User: What is the target?

Advisor: It is a protein from the Solanaceae, the nightshade family, containing a plant-type leucine-rich repeat N-terminal domain. The sequence may cover just one domain.

User: The binder is an antibody Fv, with heavy (HC) and light (LC) chains. Where does it sit?

Target: MFFGILRLWVLLHLANGSLGCWEGERIALLKLKDSFNYPNGTALSSWGDKEEKDCCKWEKVSCSESTKRVTKLFLNRTRPLELRRIVDFSLETSLFLPFEELQELRLDSNGITGFNGVQKLNKLKMLDLSFNQLTEILSLSGLESLKI

Starting Fv: VH: EVKLHQSGAELVNPGASVKISCKAPGYTFTVHAMEWVKQRPGHGLEWIGEILPVIGKSNYNEKFKDKATFTADTSSNTAYMQLSSLTSDDSAVYYCAKLPFDYWGQGTTVTVSS VL: DIELTQSPSSMYASLGERVTITCKASQDVDDYVNWFQQKPGKSPKTLIYHTDNLADGVPSRFSGSGSGQDYSLIISSLEFEDMGIYYCLQLQRTLPTFGGGTKLELK

Backbone model:
Amino acid sequence: MFFGILRLWVLLHLANGSLGCWEGERIALLKLKDSFNYPNGTALSSWGDKEEKDCCKWEKVSCSESTKRVTKLFLNRTRPLELRRIVDFSLETSLFLPFEELQELRLDSNGITGFNGVQKLNKLKMLDLSFNQLTEILSLSGLESLKI
Amino acid sequence: EVKLHQSGAELVNPGASVKISCKAPGYTFTVHAMEWVKQRPGHGLEWIGEILPVIGKSNYNEKFKDKATFTADTSSNTAYMQLSSLTSDDSAVYYCAKLPFDYWGQGTTVTVSS
Amino acid sequence: DIELTQSPSSMYASLGERVTITCKASQDVDDYVNWFQQKPGKSPKTLIYHTDNLADGVPSRFSGSGSGQDYSLIISSLEFEDMGIYYCLQLQRTLPTFGGGTKLELK
Repeated sequence: MFFGILRLWVLLHLANGSLGCWEGERIALLKLKDSFNYPNGTALSSWGDKEEKDCCKWEKVSCSESTKRVTKLFLNRTRPLELRRIVDFSLETSLFLPFEELQELRLDSNGITGFNGVQKLNKLKMLDLSFNQLTEILSLSGLESLKI
Repeated sequence: EVKLHQSGAELVNPGASVKISCKAPGYTFTVHAMEWVKQRPGHGLEWIGEILPVIGKSNYNEKFKDKATFTADTSSNTAYMQLSSLTSDDSAVYYCAKLPFDYWGQGTTVTVSS
Repeated sequence: DIELTQSPSSMYASLGERVTITCKASQDVDDYVNWFQQKPGKSPKTLIYHTDNLADGVPSRFSGSGSGQDYSLIISSLEFEDMGIYYCLQLQRTLPTFGGGTKLELK
């Protein structure tokens, strides 16, 4: 019984290590891609490409070497220009919940008009929201740097 | 190949309306905004507004919000600008352009008779 | 609205001369400035996009620079074919705005 459980635990951890990134975070990145592209954008076309399954190697994604968890997202100027200009965008904060190790989040120049929901990103140290269309002041704690 | 083909020159009476077409083959018409620009003789370029065909939403320069109306026909890949209540100040060359202004139509000259 | 002020409004220059045209924005435009050339009777042609990226098919004598509110188009060695009117454009905010233009003529 112990050896079977330990063997399964080891196999699950080895599979994650050989893929490079956590499956839950890979799925979360694809949901972000869909949100940033609504209704018909083509940004982040390399995300989910069958030729690169390690999401830690995807453009604009940075992971911890030791944990392989996403620590930085460089999503500045990522929404297609048409959508930034024309389509109102309230960002669902729950989209960032899977990124438990996220330290830096760049969201500048995306045409963000607001946020839906409230999420704690306890390890977030840097957030850039400059050059958006925000009308509300966000209450965020634990930040070392905030740009609006 | 991206080519923006505008309708021909217009000579119109004051108070009339005109509708300029911009046919846009060679790219995915629905996902790129179409821009409209005015140029008067001896003047610079003035942004009128834009339309995103996939949702039919338009943004207007406040200066032109009561002058110009945009539509798009996704079945023919054609954008339209209607100019209403024409005066001599509306005499100009009008361009369509694809966002981010990488392709321009050839221009449509509108002349409002005095 | 973001106003773009081009300088000079017109100029004469000699073949082979270095030409600099400036575009000053009333607010920071986050490097989202394009440059166009327009010859008489023709549509505008894109030269530089996003401050300093040379458009395909544009001669390497054209370059752009700048940041914040201050942007420049540079022609390193003027050619006869470079005569025309030059415009800057900002795309950072909801209202795109053009500079007033700079007419470039040979001496």

Advisor: It covers the target's helical stretch from Leu81 to Ile86 and nearby loops bearing Asn40, Arg77, Ser109 and Phe131. Numbering is sequential along each chain, not an antibody scheme. Residues marked HC or LC are the binder's; the rest are the target's. All structures and outcomes here are computed predictions, untested by experiment. Each variant is compared with the template, the best design so far.

User: What do HC p.Leu52Phe and LC p.Gln92Tyr do?

Advisor: They are predicted to be strongly deleterious. In the template, HC Leu52 packs against Glu82 and Ile86, and LC Gln92 against Phe131. The larger rings may crowd these spots, but the variant has no reliable pose to confirm that.

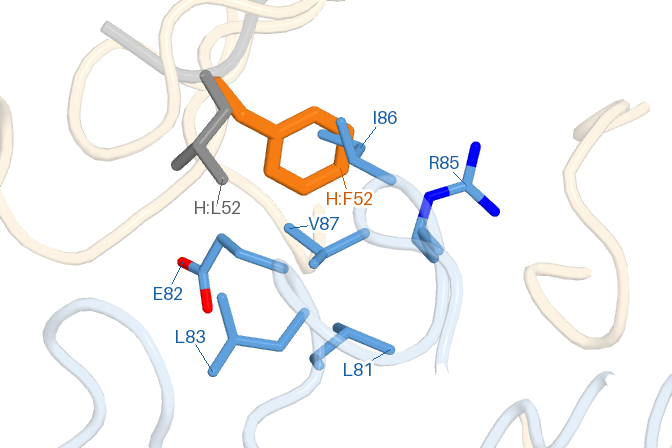
HC p.Leu52Phe near Glu82 and Ile86, overlaid on the template's pose, with the old side chain gray, the new orange and target residues blue. Each close-up shows one of several predicted models, with close polar atoms joined by dashes; the text goes by what most predictions agree on, which may be fewer bonds.

User: And HC p.Leu52Lys with HC p.Lys57Gln?

Advisor: Computed binding goes down sharply, and the pose is uncertain. The first substitution puts a charge beside hydrophobic Ile86. The second removes the charge that HC Lys57 pairs with Asp88. Either could be responsible.

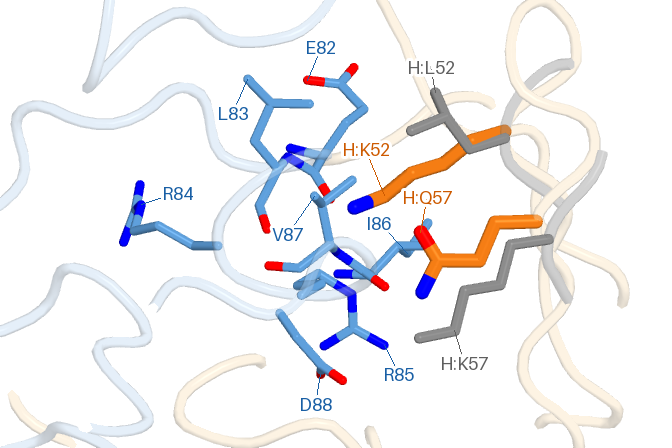
HC p.Leu52Lys and HC p.Lys57Gln near Glu82, Ile86 and Asp88, overlaid on the template's pose.

User: What about HC p.Val31Met, HC p.Leu99Ala, LC p.Asp30Ile and LC p.Tyr32Leu?

Advisor: The set is predicted to be harmful. HC Leu99 lies against Leu81, Glu82 and Arg85, whereas alanine reaches only Glu82. LC Asp30 forms a salt bridge with Arg77 and hydrogen bonds with Arg77 and Ser109; isoleucine keeps only its packing on Phe131. The other substitutions change little. These losses probably outweigh a new salt bridge from HC Glu35 to Arg85.

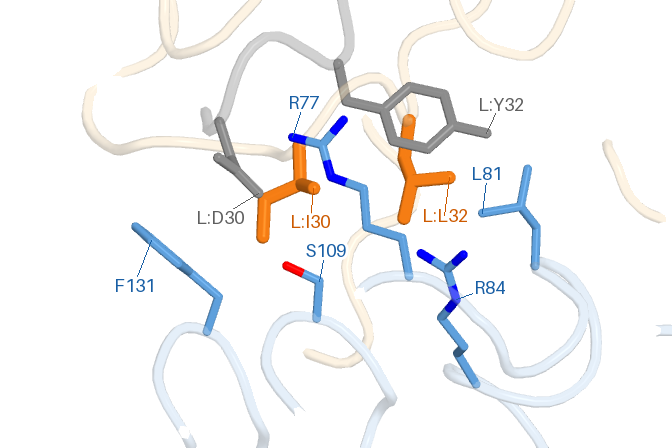
LC p.Asp30Ile and LC p.Tyr32Leu with Arg77, Leu81, Ser109 and Phe131.

User: How do HC p.Leu99Trp and HC p.Pro100Trp fare?

Advisor: They are predicted to destabilize the complex, with no dependable pose. HC Leu99 already meets the helix and HC Pro100 grazes Leu81, so adjacent tryptophans may be too bulky.

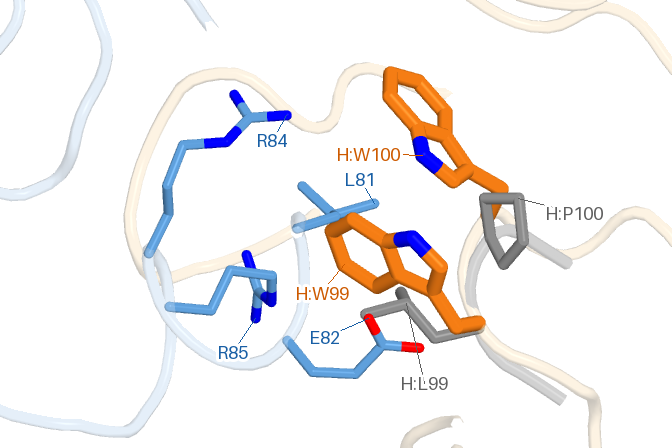
HC p.Leu99Trp and HC p.Pro100Trp near Leu81, Glu82 and Arg85, overlaid on the template's pose.

User: What happens with HC p.Val31Ile and HC p.Leu52Val?

Advisor: Computed binding drops steeply, and the Fv cannot be placed confidently. HC Val31 only brushes Asn40 and Glu82. A valine at HC 52 may be too short to reach Glu82 and Ile86, though its effect is not isolated.

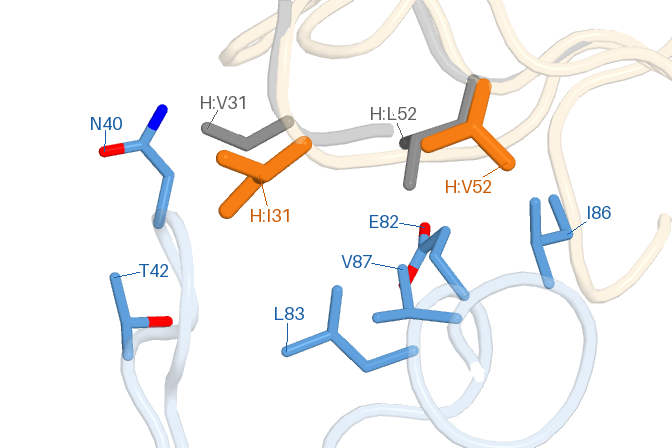
HC p.Leu52Val and HC p.Val31Ile near Asn40, Glu82 and Ile86, overlaid on the template's pose.

User: And HC p.Glu50Tyr, HC p.Pro100Leu, LC p.Asp30Ala and LC p.Tyr32Asn?

Advisor: This combination is predicted to be very harmful, and its pose is unresolved. It removes the carboxylates pairing HC Glu50 with Arg85 and LC Asp30 with Arg77, a plausible cause. It also changes both HC Pro100 and LC Tyr32 beside Leu81.

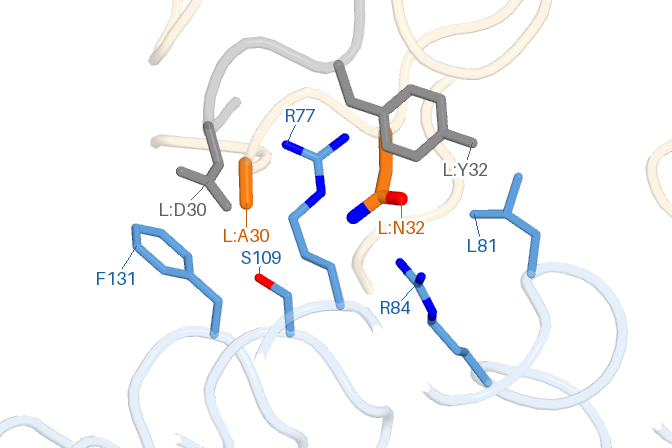
LC p.Asp30Ala and LC p.Tyr32Asn with Arg77, Leu81 and Ser109.

User: What of LC p.Arg93His with LC p.Pro96Thr?

Advisor: They are predicted to be beneficial, and this variant becomes the template. LC His93 keeps the backbone hydrogen bond to Arg85 but gives up the arginine's bond to Asn132. LC Thr96 hydrogen-bonds to Arg85, where proline, lacking a hydroxyl, only packed. HC Glu35 also gains a salt bridge to Arg85, while LC Tyr32 leaves Leu81. A fuller polar enclosure of Arg85 is the likely explanation.

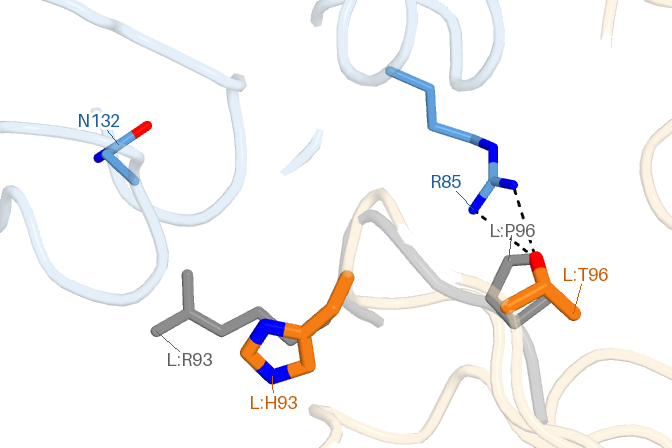
LC p.Arg93His and LC p.Pro96Thr with Arg85 and Asn132.

User: How about HC p.His32Asp, HC p.Ala33Arg, HC p.Leu99Asn and LC p.Tyr32Leu?

Advisor: Computed binding falls a long way, leaving no trustworthy pose. HC His32 hydrogen-bonds to Glu82, which aspartate could repel. Arginine adds bulk beside Ile86, asparagine makes HC 99 polar, and leucine cannot keep the hydrogen bond LC Tyr32 now makes to Arg84. Their contributions cannot be separated.

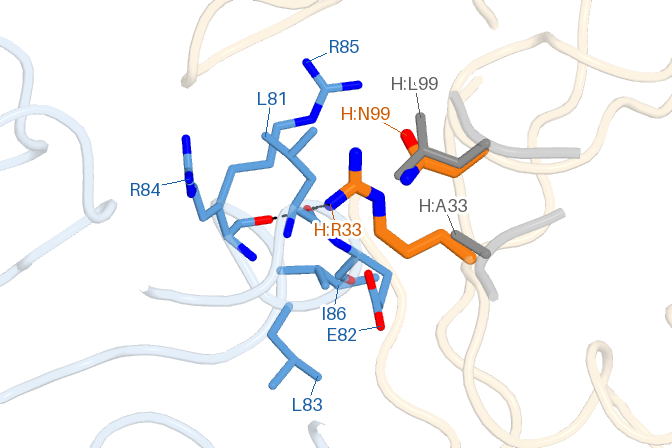
HC p.Ala33Arg and HC p.Leu99Asn with Leu81, Glu82, Arg85 and Ile86.

User: What about HC p.Glu50Ile, HC p.Leu52Val, HC p.Lys57Tyr and HC p.Pro100Thr?

Advisor: They are predicted to destabilize the complex severely, and the pose is in doubt. HC Glu50 and HC Lys57 pack against Ile86, as does HC Leu52, so that surface changes all at once. Isoleucine also cannot form the salt bridge to Arg85, which may add to the damage.

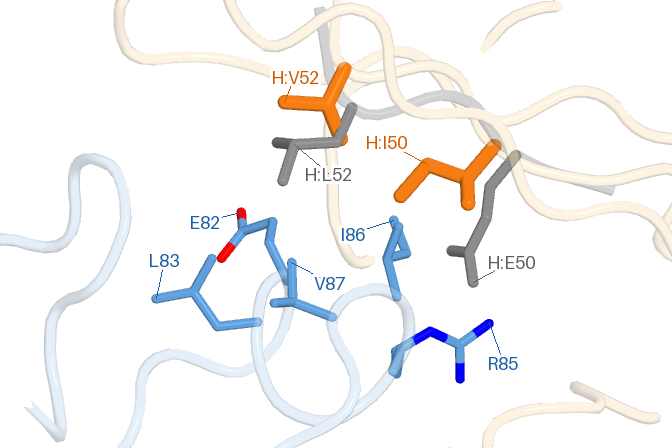
HC p.Leu52Val and HC p.Glu50Ile near Glu82, Arg85 and Ile86, overlaid on the template's pose.

User: And HC p.Lys57Tyr with LC p.Asp30Tyr?

Advisor: The pair is predicted to be highly deleterious. HC Tyr57 only skims Ile86, where lysine packed. LC Tyr30 rests against Arg77, Ser109 and Phe131 but loses the aspartate's salt bridge and hydrogen bonds. Neighboring LC Asp31 loses its salt bridge to Arg77 too. Packing seems a poor replacement for charge pairing here.

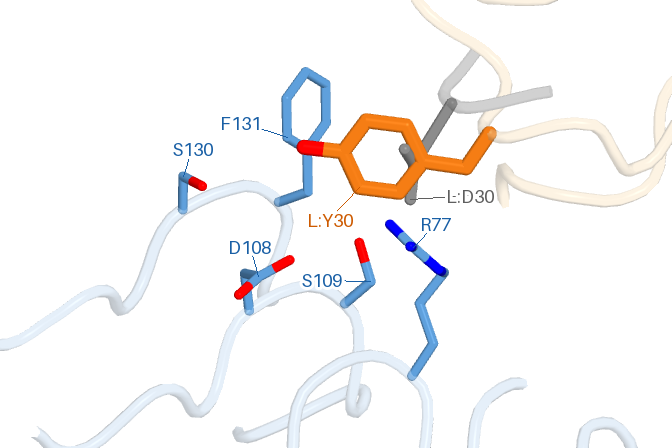
LC p.Asp30Tyr with Arg77, Ser109 and Phe131.

User: What do HC p.Thr30Ala and HC p.Glu50Tyr do?

Advisor: Computed binding goes down heavily, with no clear pose. HC Thr30 has no lasting target contact, so suspicion falls on losing the salt bridge from HC Glu50 to Arg85. That fits the other replacements at HC 50, although none is made alone.

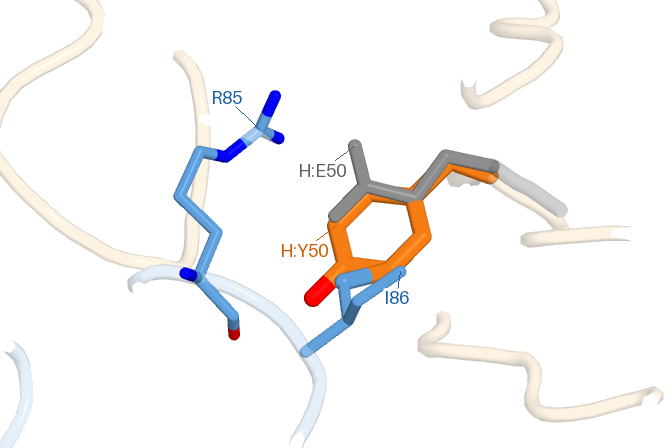
HC p.Glu50Tyr with Arg85 and Ile86.

User: What about HC p.Ala33Ser with HC p.Leu99Asn?

Advisor: A strongly harmful effect is predicted, and the pose is unreliable. HC Ala33 only lightly meets Glu82 and Ile86, while HC Leu99 packs along the helix. Asparagine probably cannot replace that nonpolar surface, though the serine may contribute too.

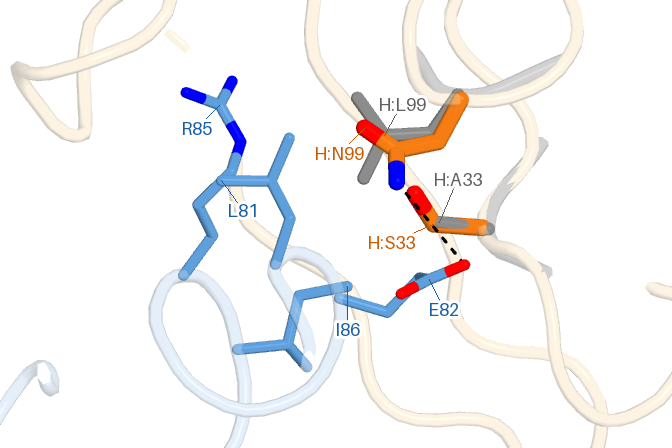
HC p.Leu99Asn and HC p.Ala33Ser with Leu81, Glu82, Arg85 and Ile86.

User: And HC p.Thr28Ser with LC p.Thr51Ala?

Advisor: These are predicted to be neutral, so the template stays. Neither position holds a steady contact with the target before or after, which probably explains the tolerance.

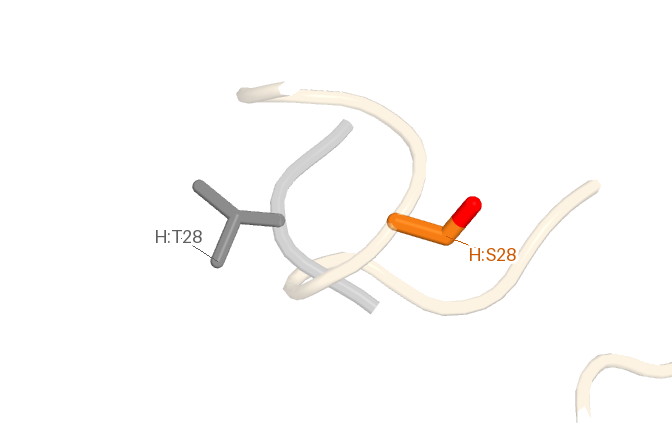
HC p.Thr28Ser, with no target residue near enough to draw.

User: How do HC p.Val31Glu and HC p.Val54Thr fare?

Advisor: Computed binding goes up, and both pass into the template. Each valine packed against Asn40. HC Thr54 has a similar shape but hydrogen-bonds to it, while HC Glu31 merely grazes Glu82. LC Leu91 also gains packing on Leu81. A hydroxyl plausibly suits the Asn40 amide better, but the pair shares the credit.

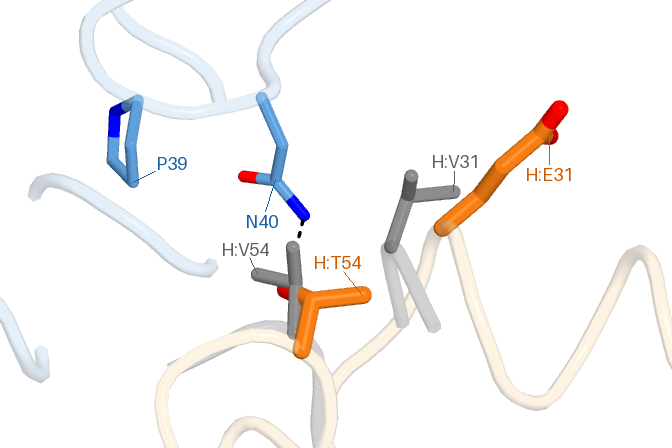
HC p.Val54Thr and HC p.Val31Glu with Pro39 and Asn40.

User: What about HC p.Thr54Ser, LC p.Tyr32Glu, LC p.His50Trp and LC p.Asn53Lys?

Advisor: They are predicted to stabilize the complex, and all are carried forward. LC Glu32 replaces a hydrogen bond to Arg84 with a salt bridge. LC Trp50 packs against Arg77, which histidine by now scarcely reached. HC Ser54 keeps the bond to Asn40, and LC 53 stays out of steady contact. LC Leu91 trades its Leu81 packing for a backbone hydrogen bond to Arg84. Better partners for the arginines probably explain the gain.

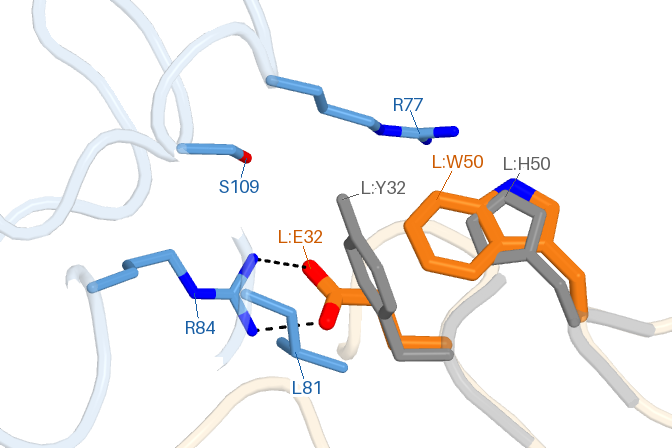
LC p.Tyr32Glu and LC p.His50Trp with Arg77 and Arg84.

User: And HC p.Leu52Ile with LC p.Leu91Phe?

Advisor: They are predicted to be harmless but no improvement, and are not kept. HC Ile52 packs against both Glu82 and Ile86, where leucine now meets only Glu82. LC Phe91 adds packing on Leu81 and a backbone bond to Arg85. However, HC Glu35 loses its salt bridge to Arg85, perhaps cancelling these gains.

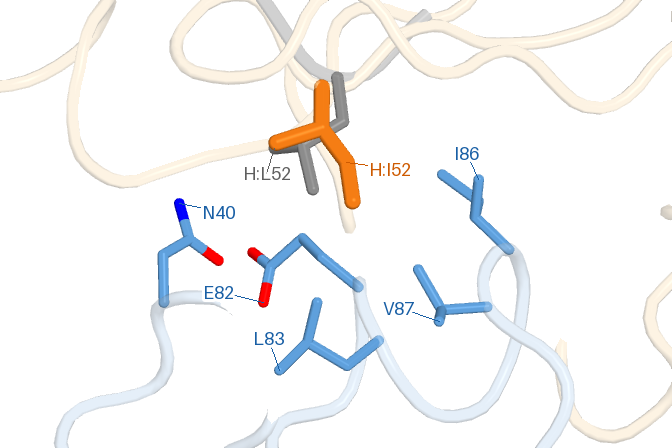
HC p.Leu52Ile with Glu82 and Ile86.

User: Which design is best overall?

Advisor: The one carrying HC p.Val31Glu and HC p.Val54Ser, with LC p.Tyr32Glu, LC p.His50Trp, LC p.Asn53Lys, LC p.Arg93His and LC p.Pro96Thr. Its computed binding is far better than the starting design's, and its interface is predicted with confidence.

Its sequence: VH: EVKLHQSGAELVNPGASVKISCKAPGYTFTEHAMEWVKQRPGHGLEWIGEILPSIGKSNYNEKFKDKATFTADTSSNTAYMQLSSLTSDDSAVYYCAKLPFDYWGQGTTVTVSS VL: DIELTQSPSSMYASLGERVTITCKASQDVDDEVNWFQQKPGKSPKTLIYWTDKLADGVPSRFSGSGSGQDYSLIISSLEFEDMGIYYCLQLQHTLTTFGGGTKLELK

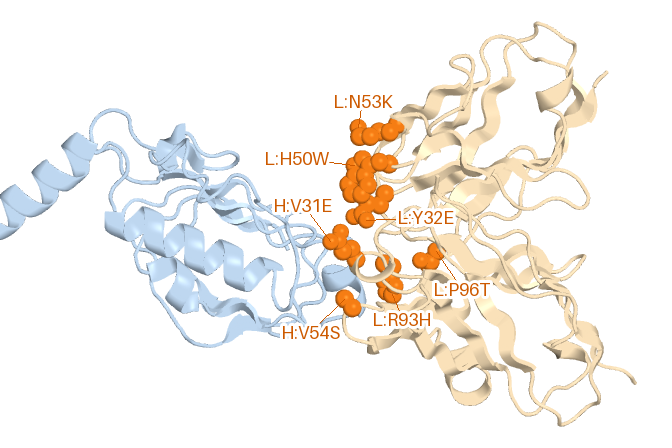
The whole final complex, with the target pale blue, the binder pale orange and side chains that differ from the start as orange spheres.

User: What does this target want from a binder?

Advisor: The predictions favor acidic and hydrogen-bonding partners for its arginines. Arg85 is central, paired with HC Glu35 and HC Glu50 and hydrogen-bonded by LC Thr96 and the backbone of LC 93 and 94. Arg77 takes LC Asp30 with an aromatic LC Trp50 alongside, and Arg84 takes LC Glu32.

Along the helix, they favor medium aliphatic side chains: leucine at HC 99, and leucine or isoleucine at HC 52. HC His32 bonds to Glu82 and HC Lys57 covers Ile86. At the edges, a small hydroxyl at HC 54 suits Asn40, while LC Asp28 and LC Gln92 lie against Phe131.

They disfavor removing the acids at HC 50 and LC 30, and putting smaller, polar or aromatic side chains at HC 52 or HC 99. Because every variant combines substitutions, these preferences for single positions remain inferences.